# A minibinder at the helical surface of a Bacillaceae protein

The target is a group-specific protein from Bacillaceae, and the sequence here may be one domain of it. Its binding site is a mostly helical surface where aromatic and aliphatic side chains lie among acidic ones.

Target sequence: MSTEKEAVGEYIRNLQGKGFQFKEDAIGFIYFGMDYANANEKLVKIAIEMTLKVQKRFDGSFYLSLLETLKSENIQDKREAYQFIKQKQLL

Starting minibinder, 69 residues: RRRRILRRLLREARRIGSSSLYLFAAAVVRFREAGNDPERFFRANREFVRTPEGQEFVKYVRNRKRLLQ

Structure prediction before any mutation:
């Protein structure tokens, strides 16, 4: 269950409950990306969701590159992120 | 701030055993701090490319290029 106020940790736990695989190093890497890109929790959750949609699994390299790009393009909501990804022909 | 992130990453990699994601993250931080060209970095560090973290870094560079174009 994803809401705008849901913390990234709770979001990841909910995804794990649905069968998505997140080992401890992947979880740590998600937080690394958040700090590295200076992204808020909303954008991090969007990047995780889009990574899973595109890659069908958590892929750290795709996640980090996407998060940085969404931040640099000033994309701040899921609809914009989805349209951006469609423009790049990744979906 | 980024030195703090790097120290934390290396400590986590050591604590949970070798992790290609944490080593990849460390490489990303060091490379960006140095301002290095990815292609130059790979030519100078061919052994790194053969490691799992090196492969993650290659994917990262390719993904960035695709997303920024």
């Amino acid at each position: 269950m994803s809401t705008e106020k849901e913390a990234v940790g709770e979001y990841i736990r909910n995804l794990q409950g649905k069968g998505f695989q997140f080992k401890e190093d992947a979880i740590g890497f998600i937080y690394f990306g958040m700090d590295y890109a200076n992204a808020n929790e909303k954008l991090v959750k969007i990047a995780i969701e889009m990574t899973l949609k595109v890659q069908k699994r958590f892929d750290g390299s795709f996640y980090l590159s996407l998060l940085e790009t969404l931040k640099s393009e000033n994309i701040q909501d899921k609809r914009e992120a989805y349209q951006f990804i469609k423009q790049k022909q990744l979906l | 701030r980024r030195r703090r992130i790097l120290r934390r990453l290396l400590r986590e990699a050591r604590r949970i055993g070798s992790s290609s994601l944490y080593l990849f993250a460390a490489a990303v931080v060091r490379f960006r701090e140095a301002g290095n060209d990815p292609e130059r970095f790979f030519r100078a560090n061919r052994e790194f490319v053969r490691t799992p973290e090196g492969q993650e870094f290659v994917k990262y560079v390719r993904n960035r290029k695709r997303l920024l174009q």

Binder helices 1 and 2 face target Phe29, Phe32 and Tyr36, while helix 4 runs past target Ser61, Phe62 and Ser65 toward Lys88. All structures are modelled, and effects on binding are predicted from those models rather than measured.

Each mutant is made from the working design, the best so far, and compared with it. Residues belong to the binder unless labelled as the target's.

## Helix 4 and the neighbouring helices

Q: What does p.Asn63Phe do in helix 4?

A: The mutant comes out ahead in the prediction and becomes the working design. Asn63 rests against target Phe62, whereas Phe63 covers target Ser61 as well. Elsewhere, Glu56 gains hydrogen bonds to target Ser61, and Val28 meets target Phe32. An aromatic ring probably buries this patch more effectively than a small polar amide.

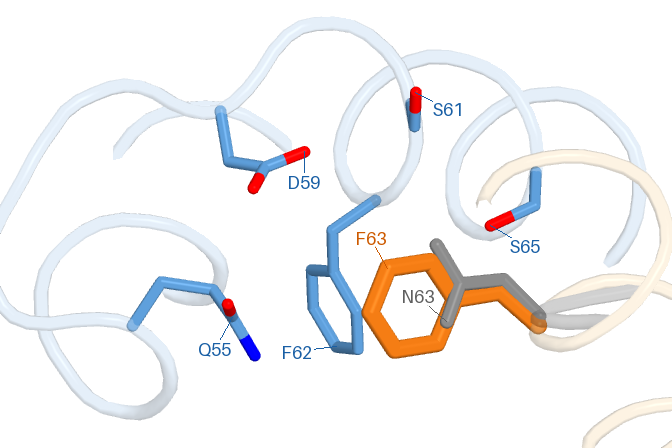
The p.Asn63Phe mutation, with the old side chain gray, the new one orange, and target residues including Ser61 and Phe62 blue. Each close-up shows one of several predicted models, with close polar atoms joined by dashes; a bond that most other predictions lack is treated as absent in the text.

Q: How does p.Ile5Met in helix 1 fare with p.Leu67Val in helix 4?

A: The pair ranks far worse. Position 5 keeps target Phe32 but trades target Asp35 for Tyr36. Val67 retains target Thr69 and the backbone hydrogen bond to target Lys88, yet loses target Ser65 and Leu66, while Arg66 leaves target Leu90. Valine may be too short here, though either mutation could carry the cost.

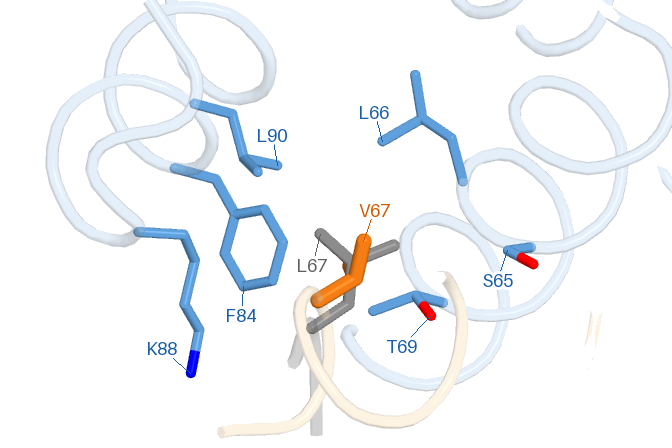
The p.Leu67Val mutation beside target Ser65, Leu66, Thr69 and Lys88.

Q: What follows from p.Tyr22Leu in helix 2?

A: The ranking is about the same, and Tyr22 stays. Tyrosine lies against target Asp25, Gly28 and Phe29, while leucine finds no lasting partner. Ile16 and Leu21 pick up target Gly28, although Leu21 loses target Asp25 and Ala26. The neighbours may compensate, or the ring may contribute little.

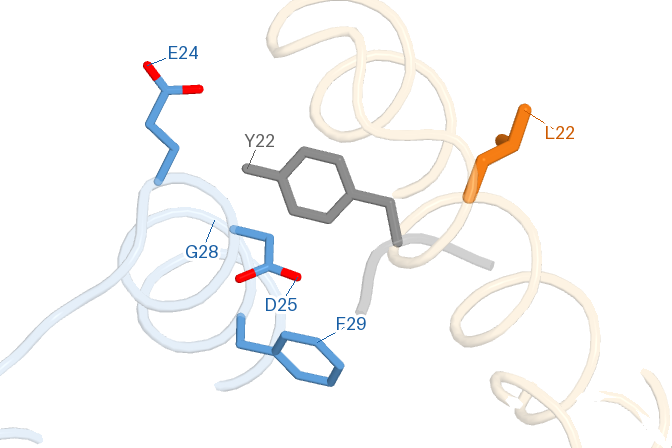
The p.Tyr22Leu mutation with target Asp25, Gly28 and Phe29.

Q: Where does p.Tyr22His rank when combined with p.Lys59Met in helix 4?

A: It comes out behind in the prediction. His22 loses tyrosine's contacts, and Met59 only grazes target Ser61. Removing lysine ends a close approach to the like-charged target Arg57 but sacrifices a salt bridge with target Asp59. Since position 22 tolerates leucine, the missing bridge is a plausible cause, though histidine is not cleared.

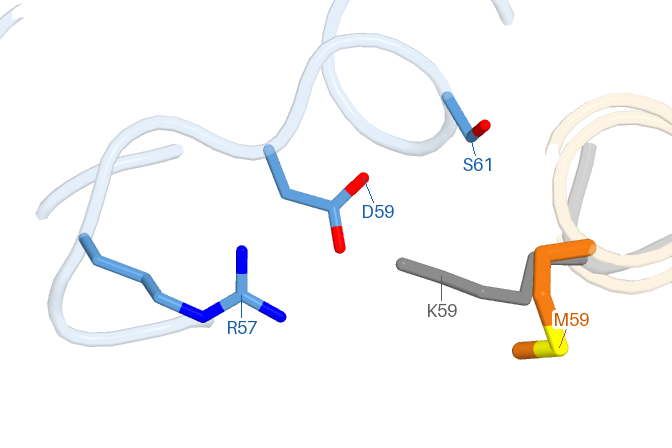
The p.Lys59Met mutation near target Arg57, Asp59 and Ser61.

Q: What happens with p.Phe24Glu in helix 2 and p.Tyr60Ser in helix 4?

A: This mutant ranks far worse. It cannot be placed reliably on the target, so its contacts are unknown. In the working design, Phe24 touches target Phe29, and Tyr60 spans target Ser61, Leu64 and Ser65 while hydrogen-bonding to target Glu68. Losing either ring could hurt, as could adding negative charge near an acidic surface.

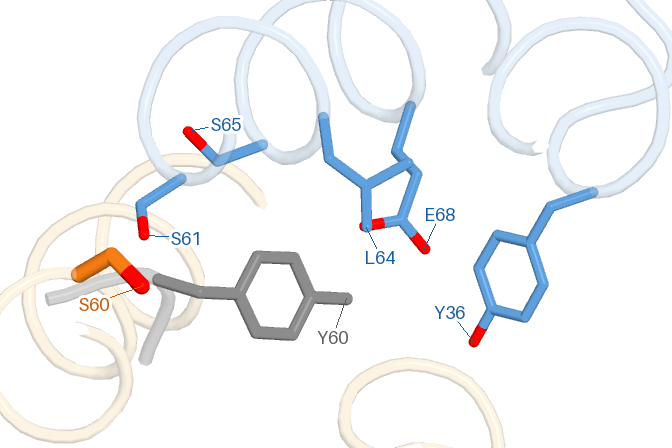
The p.Tyr60Ser mutation laid onto the earlier design's pose, with target Leu64, Ser65 and Glu68.

Q: How does p.Phe24Tyr perform alongside p.Phe63Asn?

A: The prediction puts it far behind. Tyr24 keeps target Phe29 and exchanges target Ser61 for Leu64. Asn63 touches only target Phe62, and Ala25 loses target Phe29. Undoing the earlier gain at position 63 probably explains part of the drop, while the added hydroxyl's share is unresolved.

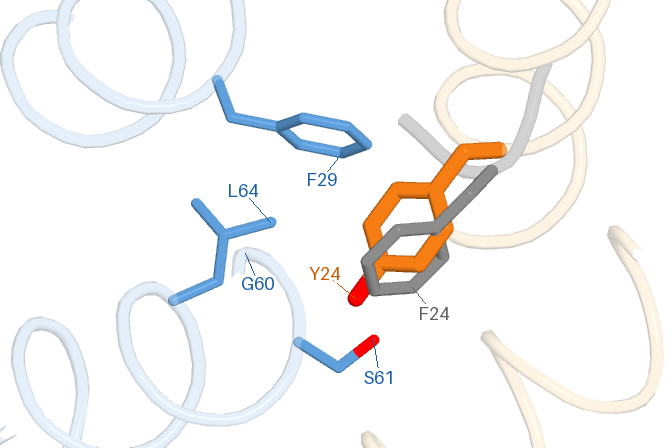
The p.Phe24Tyr mutation among target Phe29, Ser61 and Leu64.

## The amino terminus and the helix 2 face

Q: What is the effect of p.Arg1Thr and p.Arg2Leu, at the entrance to helix 1?

A: The mutant ranks better, and both mutations join the working design. Arg1 only brushes target Asp35 and Asn38, and neither Thr1 nor Arg2 holds a steady contact. Leu2, however, settles against target Tyr36. Extending the hydrophobic interface is a likely benefit, although the mutations are not tested separately.

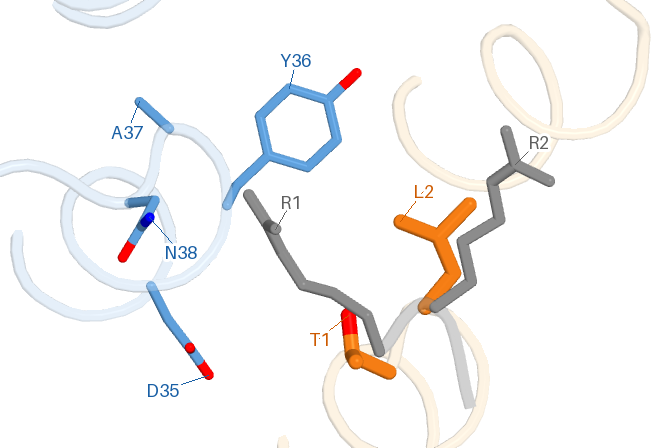
The p.Arg1Thr and p.Arg2Leu mutations with target Asp35, Tyr36 and Asn38.

Q: What comes of p.Leu21Tyr in helix 2 with p.Arg64Tyr in helix 4?

A: Together they rank far worse. Leu21 contacts target Asp25 and Phe29, but Tyr21 meets target Gly28 instead. Tyr64 loses arginine's faint contact with target Ser65 and Glu68. The backbone hydrogen bonds from Leu67 and Gln69 to target Lys88 also disappear, suggesting that one or both rings shift how the binder sits.

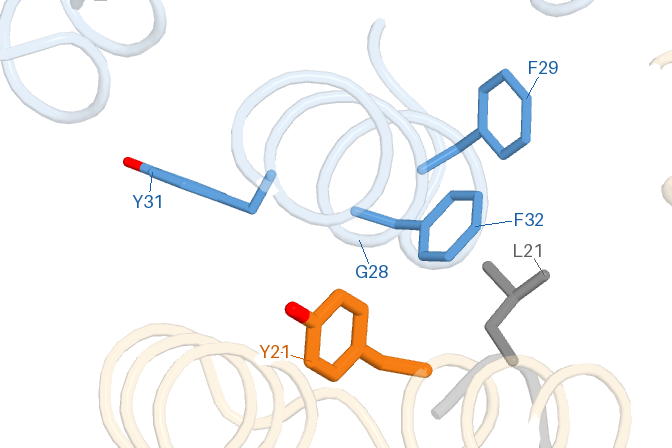
The p.Leu21Tyr mutation, with the old binder laid onto the new pose, near target Gly28, Phe29 and Phe32.

Q: How does p.Phe24Lys fare with p.Val49Leu in helix 3?

A: It comes out ahead in the prediction, so both mutations are carried forward. Phe24 sits against target Phe29 and Leu64, whereas Lys24 only skims target Asp25 and Phe29. Neither residue at position 49 has a steady target partner. The contacts do not explain the gain. Lysine might suit the acidic surroundings, or leucine might improve the binder's own packing.

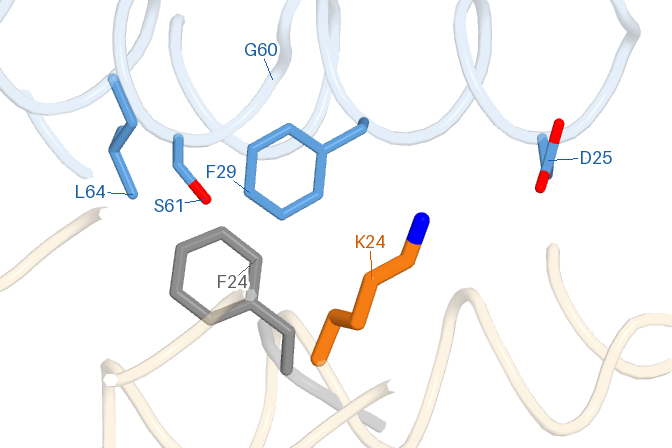
The p.Phe24Lys mutation with target Asp25, Phe29 and Leu64.

## Along helix 4 to the carboxyl terminus

Q: What does p.Tyr60Ser do on its own?

A: It ranks far worse. The model again finds no dependable placement. Serine has a hydroxyl but presumably lacks the reach to bond with target Glu68 or cover target Ser61, Leu64 and Ser65. This mutation alone could therefore account for the earlier result with p.Phe24Glu.

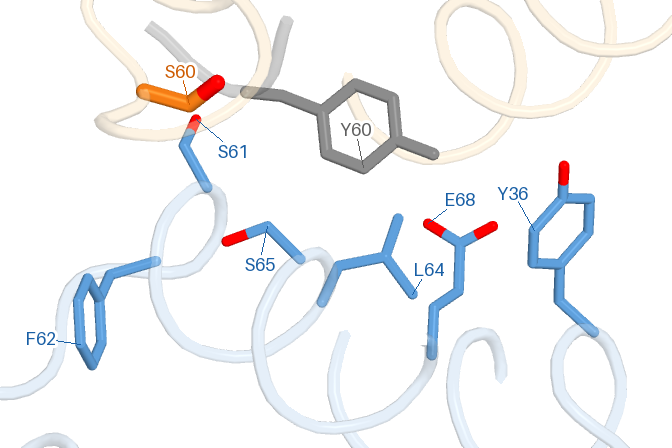
The p.Tyr60Ser mutation overlaid on the earlier design's pose, beside target Ser61, Leu64, Ser65 and Glu68.

Q: Where do p.Phe63Lys and p.Leu68Ile, both in helix 4, leave the design?

A: They leave it far behind in the prediction. No reliable arrangement of the complex emerges. Beforehand, Phe63 covers target Ser61 and Phe62, while Leu68 scarcely reaches target Thr69 and Lys88. Replacing the ring with a charge seems the likelier cause, but isoleucine could also disturb the helix.

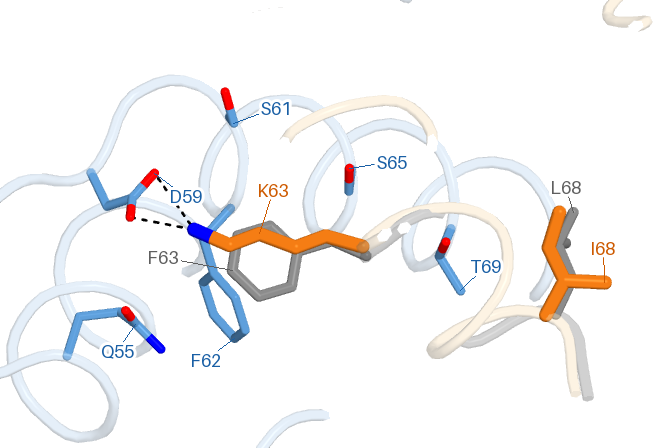
The p.Phe63Lys and p.Leu68Ile mutations with target Ser61, Phe62 and Thr69.

Q: What results from p.Leu9Ala in helix 1 plus p.Arg66Lys in helix 4?

A: The mutant comes out roughly level and is not kept. Ala9 retains only a trace of leucine's contact with target Phe32. Lys66 stays against target Leu90 but lacks arginine's hydrogen bond to the backbone of target Lys88. These losses appear tolerable, perhaps offset as Ile5 gains target Tyr36 and Lys24 settles on target Phe29.

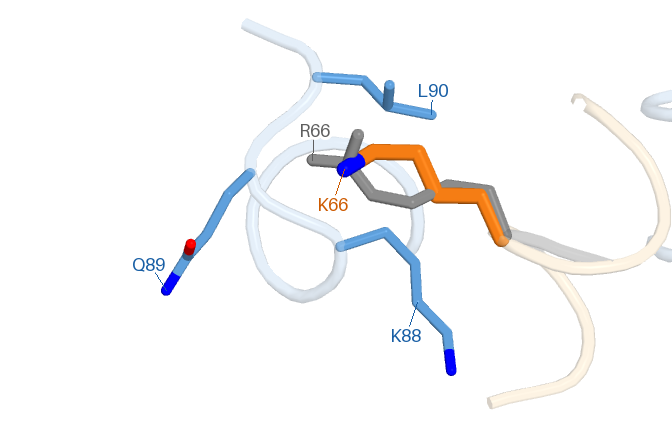
The p.Arg66Lys mutation beside target Lys88, Gln89 and Leu90.

Q: How does p.Val29Tyr in helix 2 combine with p.Phe63Gln?

A: The combination ranks far worse. Val29 nestles against target Phe32 and Tyr36, while Tyr29 has no persistent contact. Gln63 still touches target Ser61 and Phe62 and adds a hydrogen bond to the latter's backbone. Tyrosine may be too bulky, and a polar bond may be a poor exchange for aromatic packing.

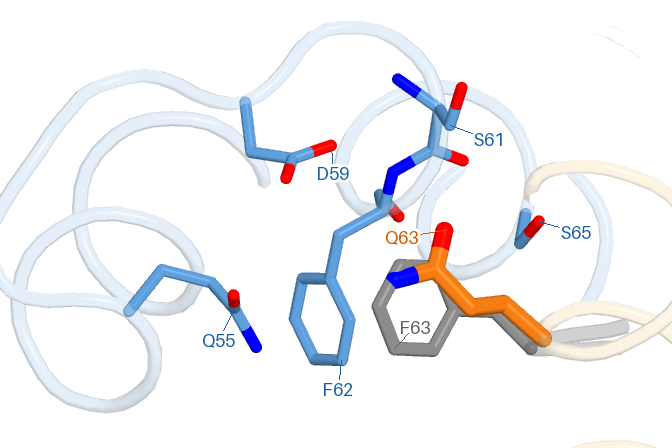
The p.Phe63Gln mutation near target Ser61 and Phe62.

Q: What does p.Gln69Asp do at the binder's tail?

A: The ranking is essentially unchanged, and Gln69 remains. Both residues make a backbone hydrogen bond with target Lys88. A main-chain interaction need not depend on the side chain, which may explain the tolerance.

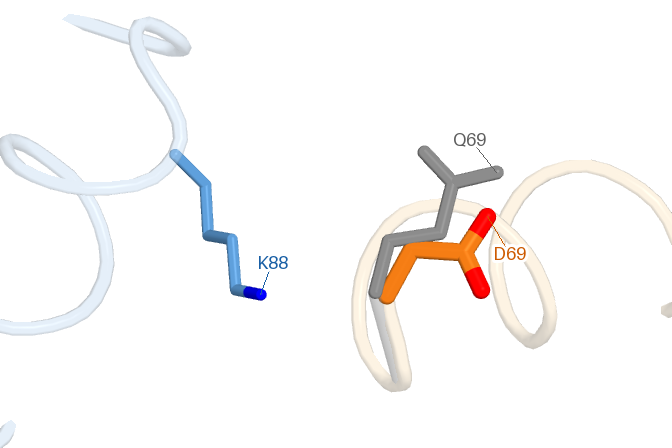
The p.Gln69Asp mutation beside target Lys88.

Q: What happens when p.Leu21Tyr is paired with p.Leu67Ser?

A: The mutant falls far behind in the prediction. Tyr21 keeps target Gly28 and Phe29 and adds target Phe32. Ser67 holds only target Thr69, losing target Ser65, Leu66 and the backbone bond to target Lys88. The salt bridges made by Arg8 and Lys59 also vanish. Both shorter replacements for Leu67 shed packing, which suggests that its reach matters, but Tyr21 may share the blame.

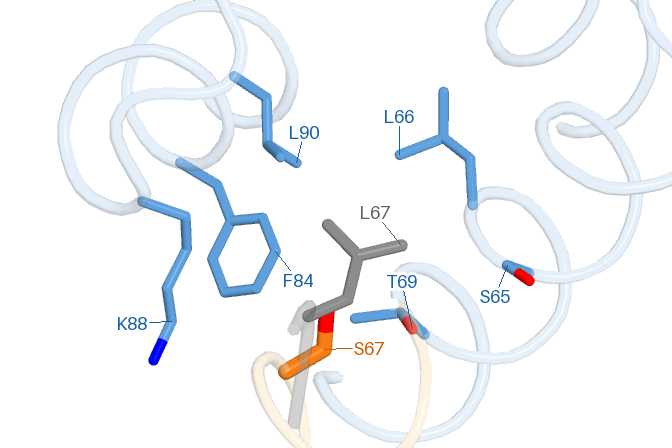
The p.Leu67Ser mutation with target Ser65, Leu66, Thr69 and Lys88.

## The helix 1 face

Q: How does p.Ile16Phe fare in helix 1?

A: It ranks worse. Ile16 lies against target Glu24 and Asp25, whereas Phe16 makes no stable contact, and Ala25 loses target Phe29. The larger, rigid ring probably fits this acidic edge less well.

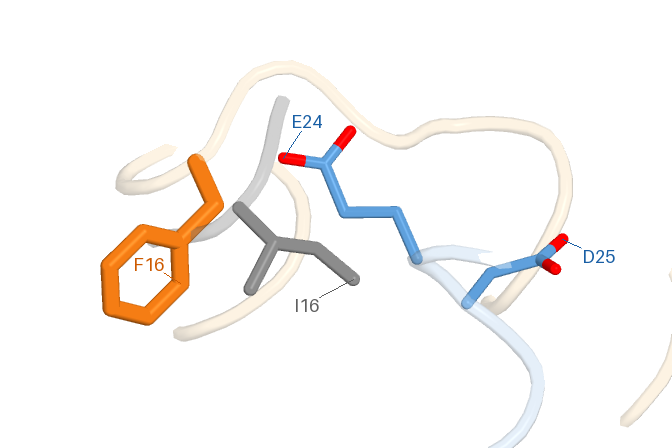
The p.Ile16Phe mutation near target Glu24 and Asp25.

Q: What is the outcome of p.Leu9Phe with p.Ala25Leu in helix 2?

A: The pair comes out far behind in the prediction. Phe9 keeps target Phe32 and adds target Tyr31 and Asp35, while Leu25 retains alanine's partners, target Phe29 and Phe32. However, Val29 loses target Tyr36, and Arg66 loses its bond to target Lys88. The level p.Leu9Ala and p.Arg66Lys mutant shares those losses, so crowding around target Phe32 may be the better explanation.

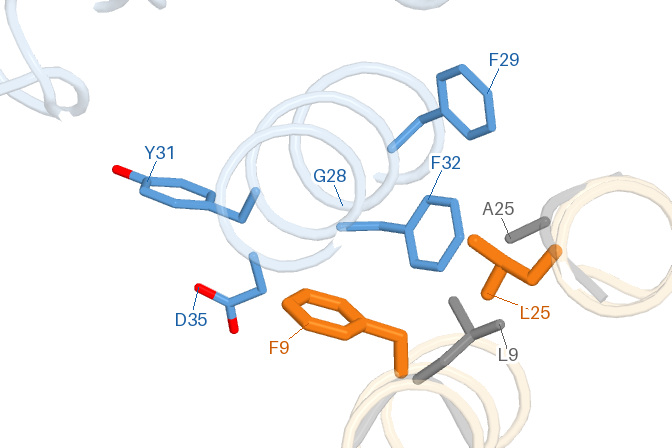
The p.Leu9Phe and p.Ala25Leu mutations with target Phe29, Tyr31, Phe32 and Asp35.

Q: Where does p.Ile5Val rank?

A: It roughly ties with the working design, which keeps Ile5. Valine preserves the contacts with target Phe32 and Asp35 and also meets target Tyr36. A slightly smaller branched side chain appears to serve about equally well.

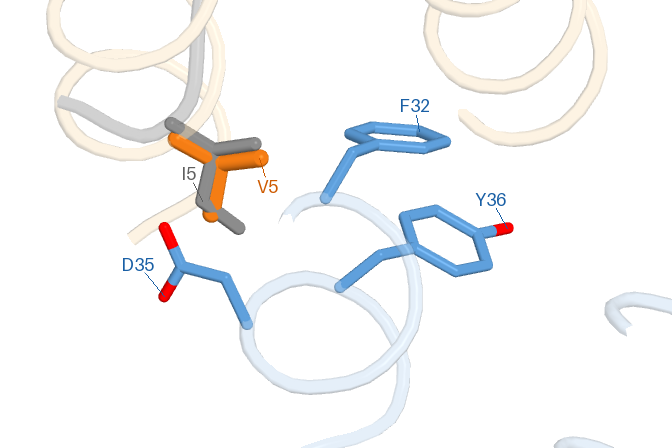
The p.Ile5Val mutation beside target Phe32, Asp35 and Tyr36.

## The whole interface

The best design overall carries p.Arg1Thr, p.Arg2Leu, p.Phe24Lys, p.Val49Leu and p.Asn63Phe. It ranks far better than the start, and its interface is predicted with confidence.

Final sequence: TLRRILRRLLREARRIGSSSLYLKAAAVVRFREAGNDPERFFRANREFLRTPEGQEFVKYVRFRKRLLQ

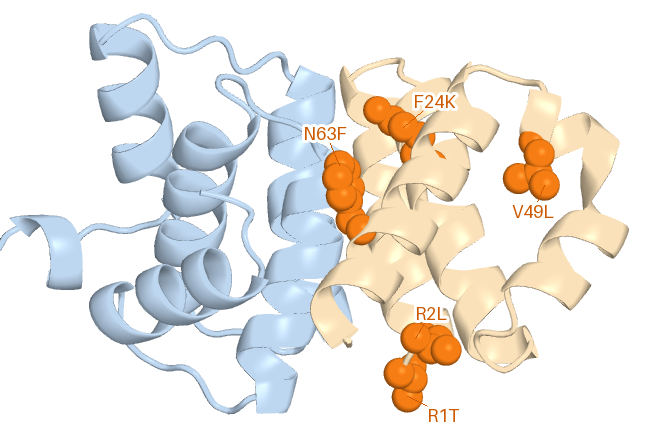
The whole final complex, with the target pale blue, the binder pale orange, and side chains that differ from the start as orange spheres.

The predictions favor a helix 4 anchored by aromatic rings: Tyr60 across target Leu64 and Ser65, bonded to target Glu68, and Phe63 on target Ser61 and Phe62. Single mutations support both choices. Paired mutations suggest, less firmly, keeping leucine's reach at position 67 and the salt bridge from Lys59 to target Asp59.

Against target Phe29, Phe32 and Tyr36, the predictions favor aliphatic side chains of modest size: Leu21, Ala25, Val29, and isoleucine or valine at position 5. Leu2 is favored together with Thr1, and Lys24 together with Leu49. There is room for leucine at position 22, aspartate at 69, or Ala9 paired with Lys66.

The predictions argue against serine at position 60, phenylalanine at 16 and polar replacements for Phe63. Mutants that add bulk at positions 21, 25 or 29 also rank far worse, though each carries a second mutation. Overall, the modelled target favors rings on helix 4 and compact side chains facing its own aromatic patch, and extra contacts alone do not ensure better predicted binding.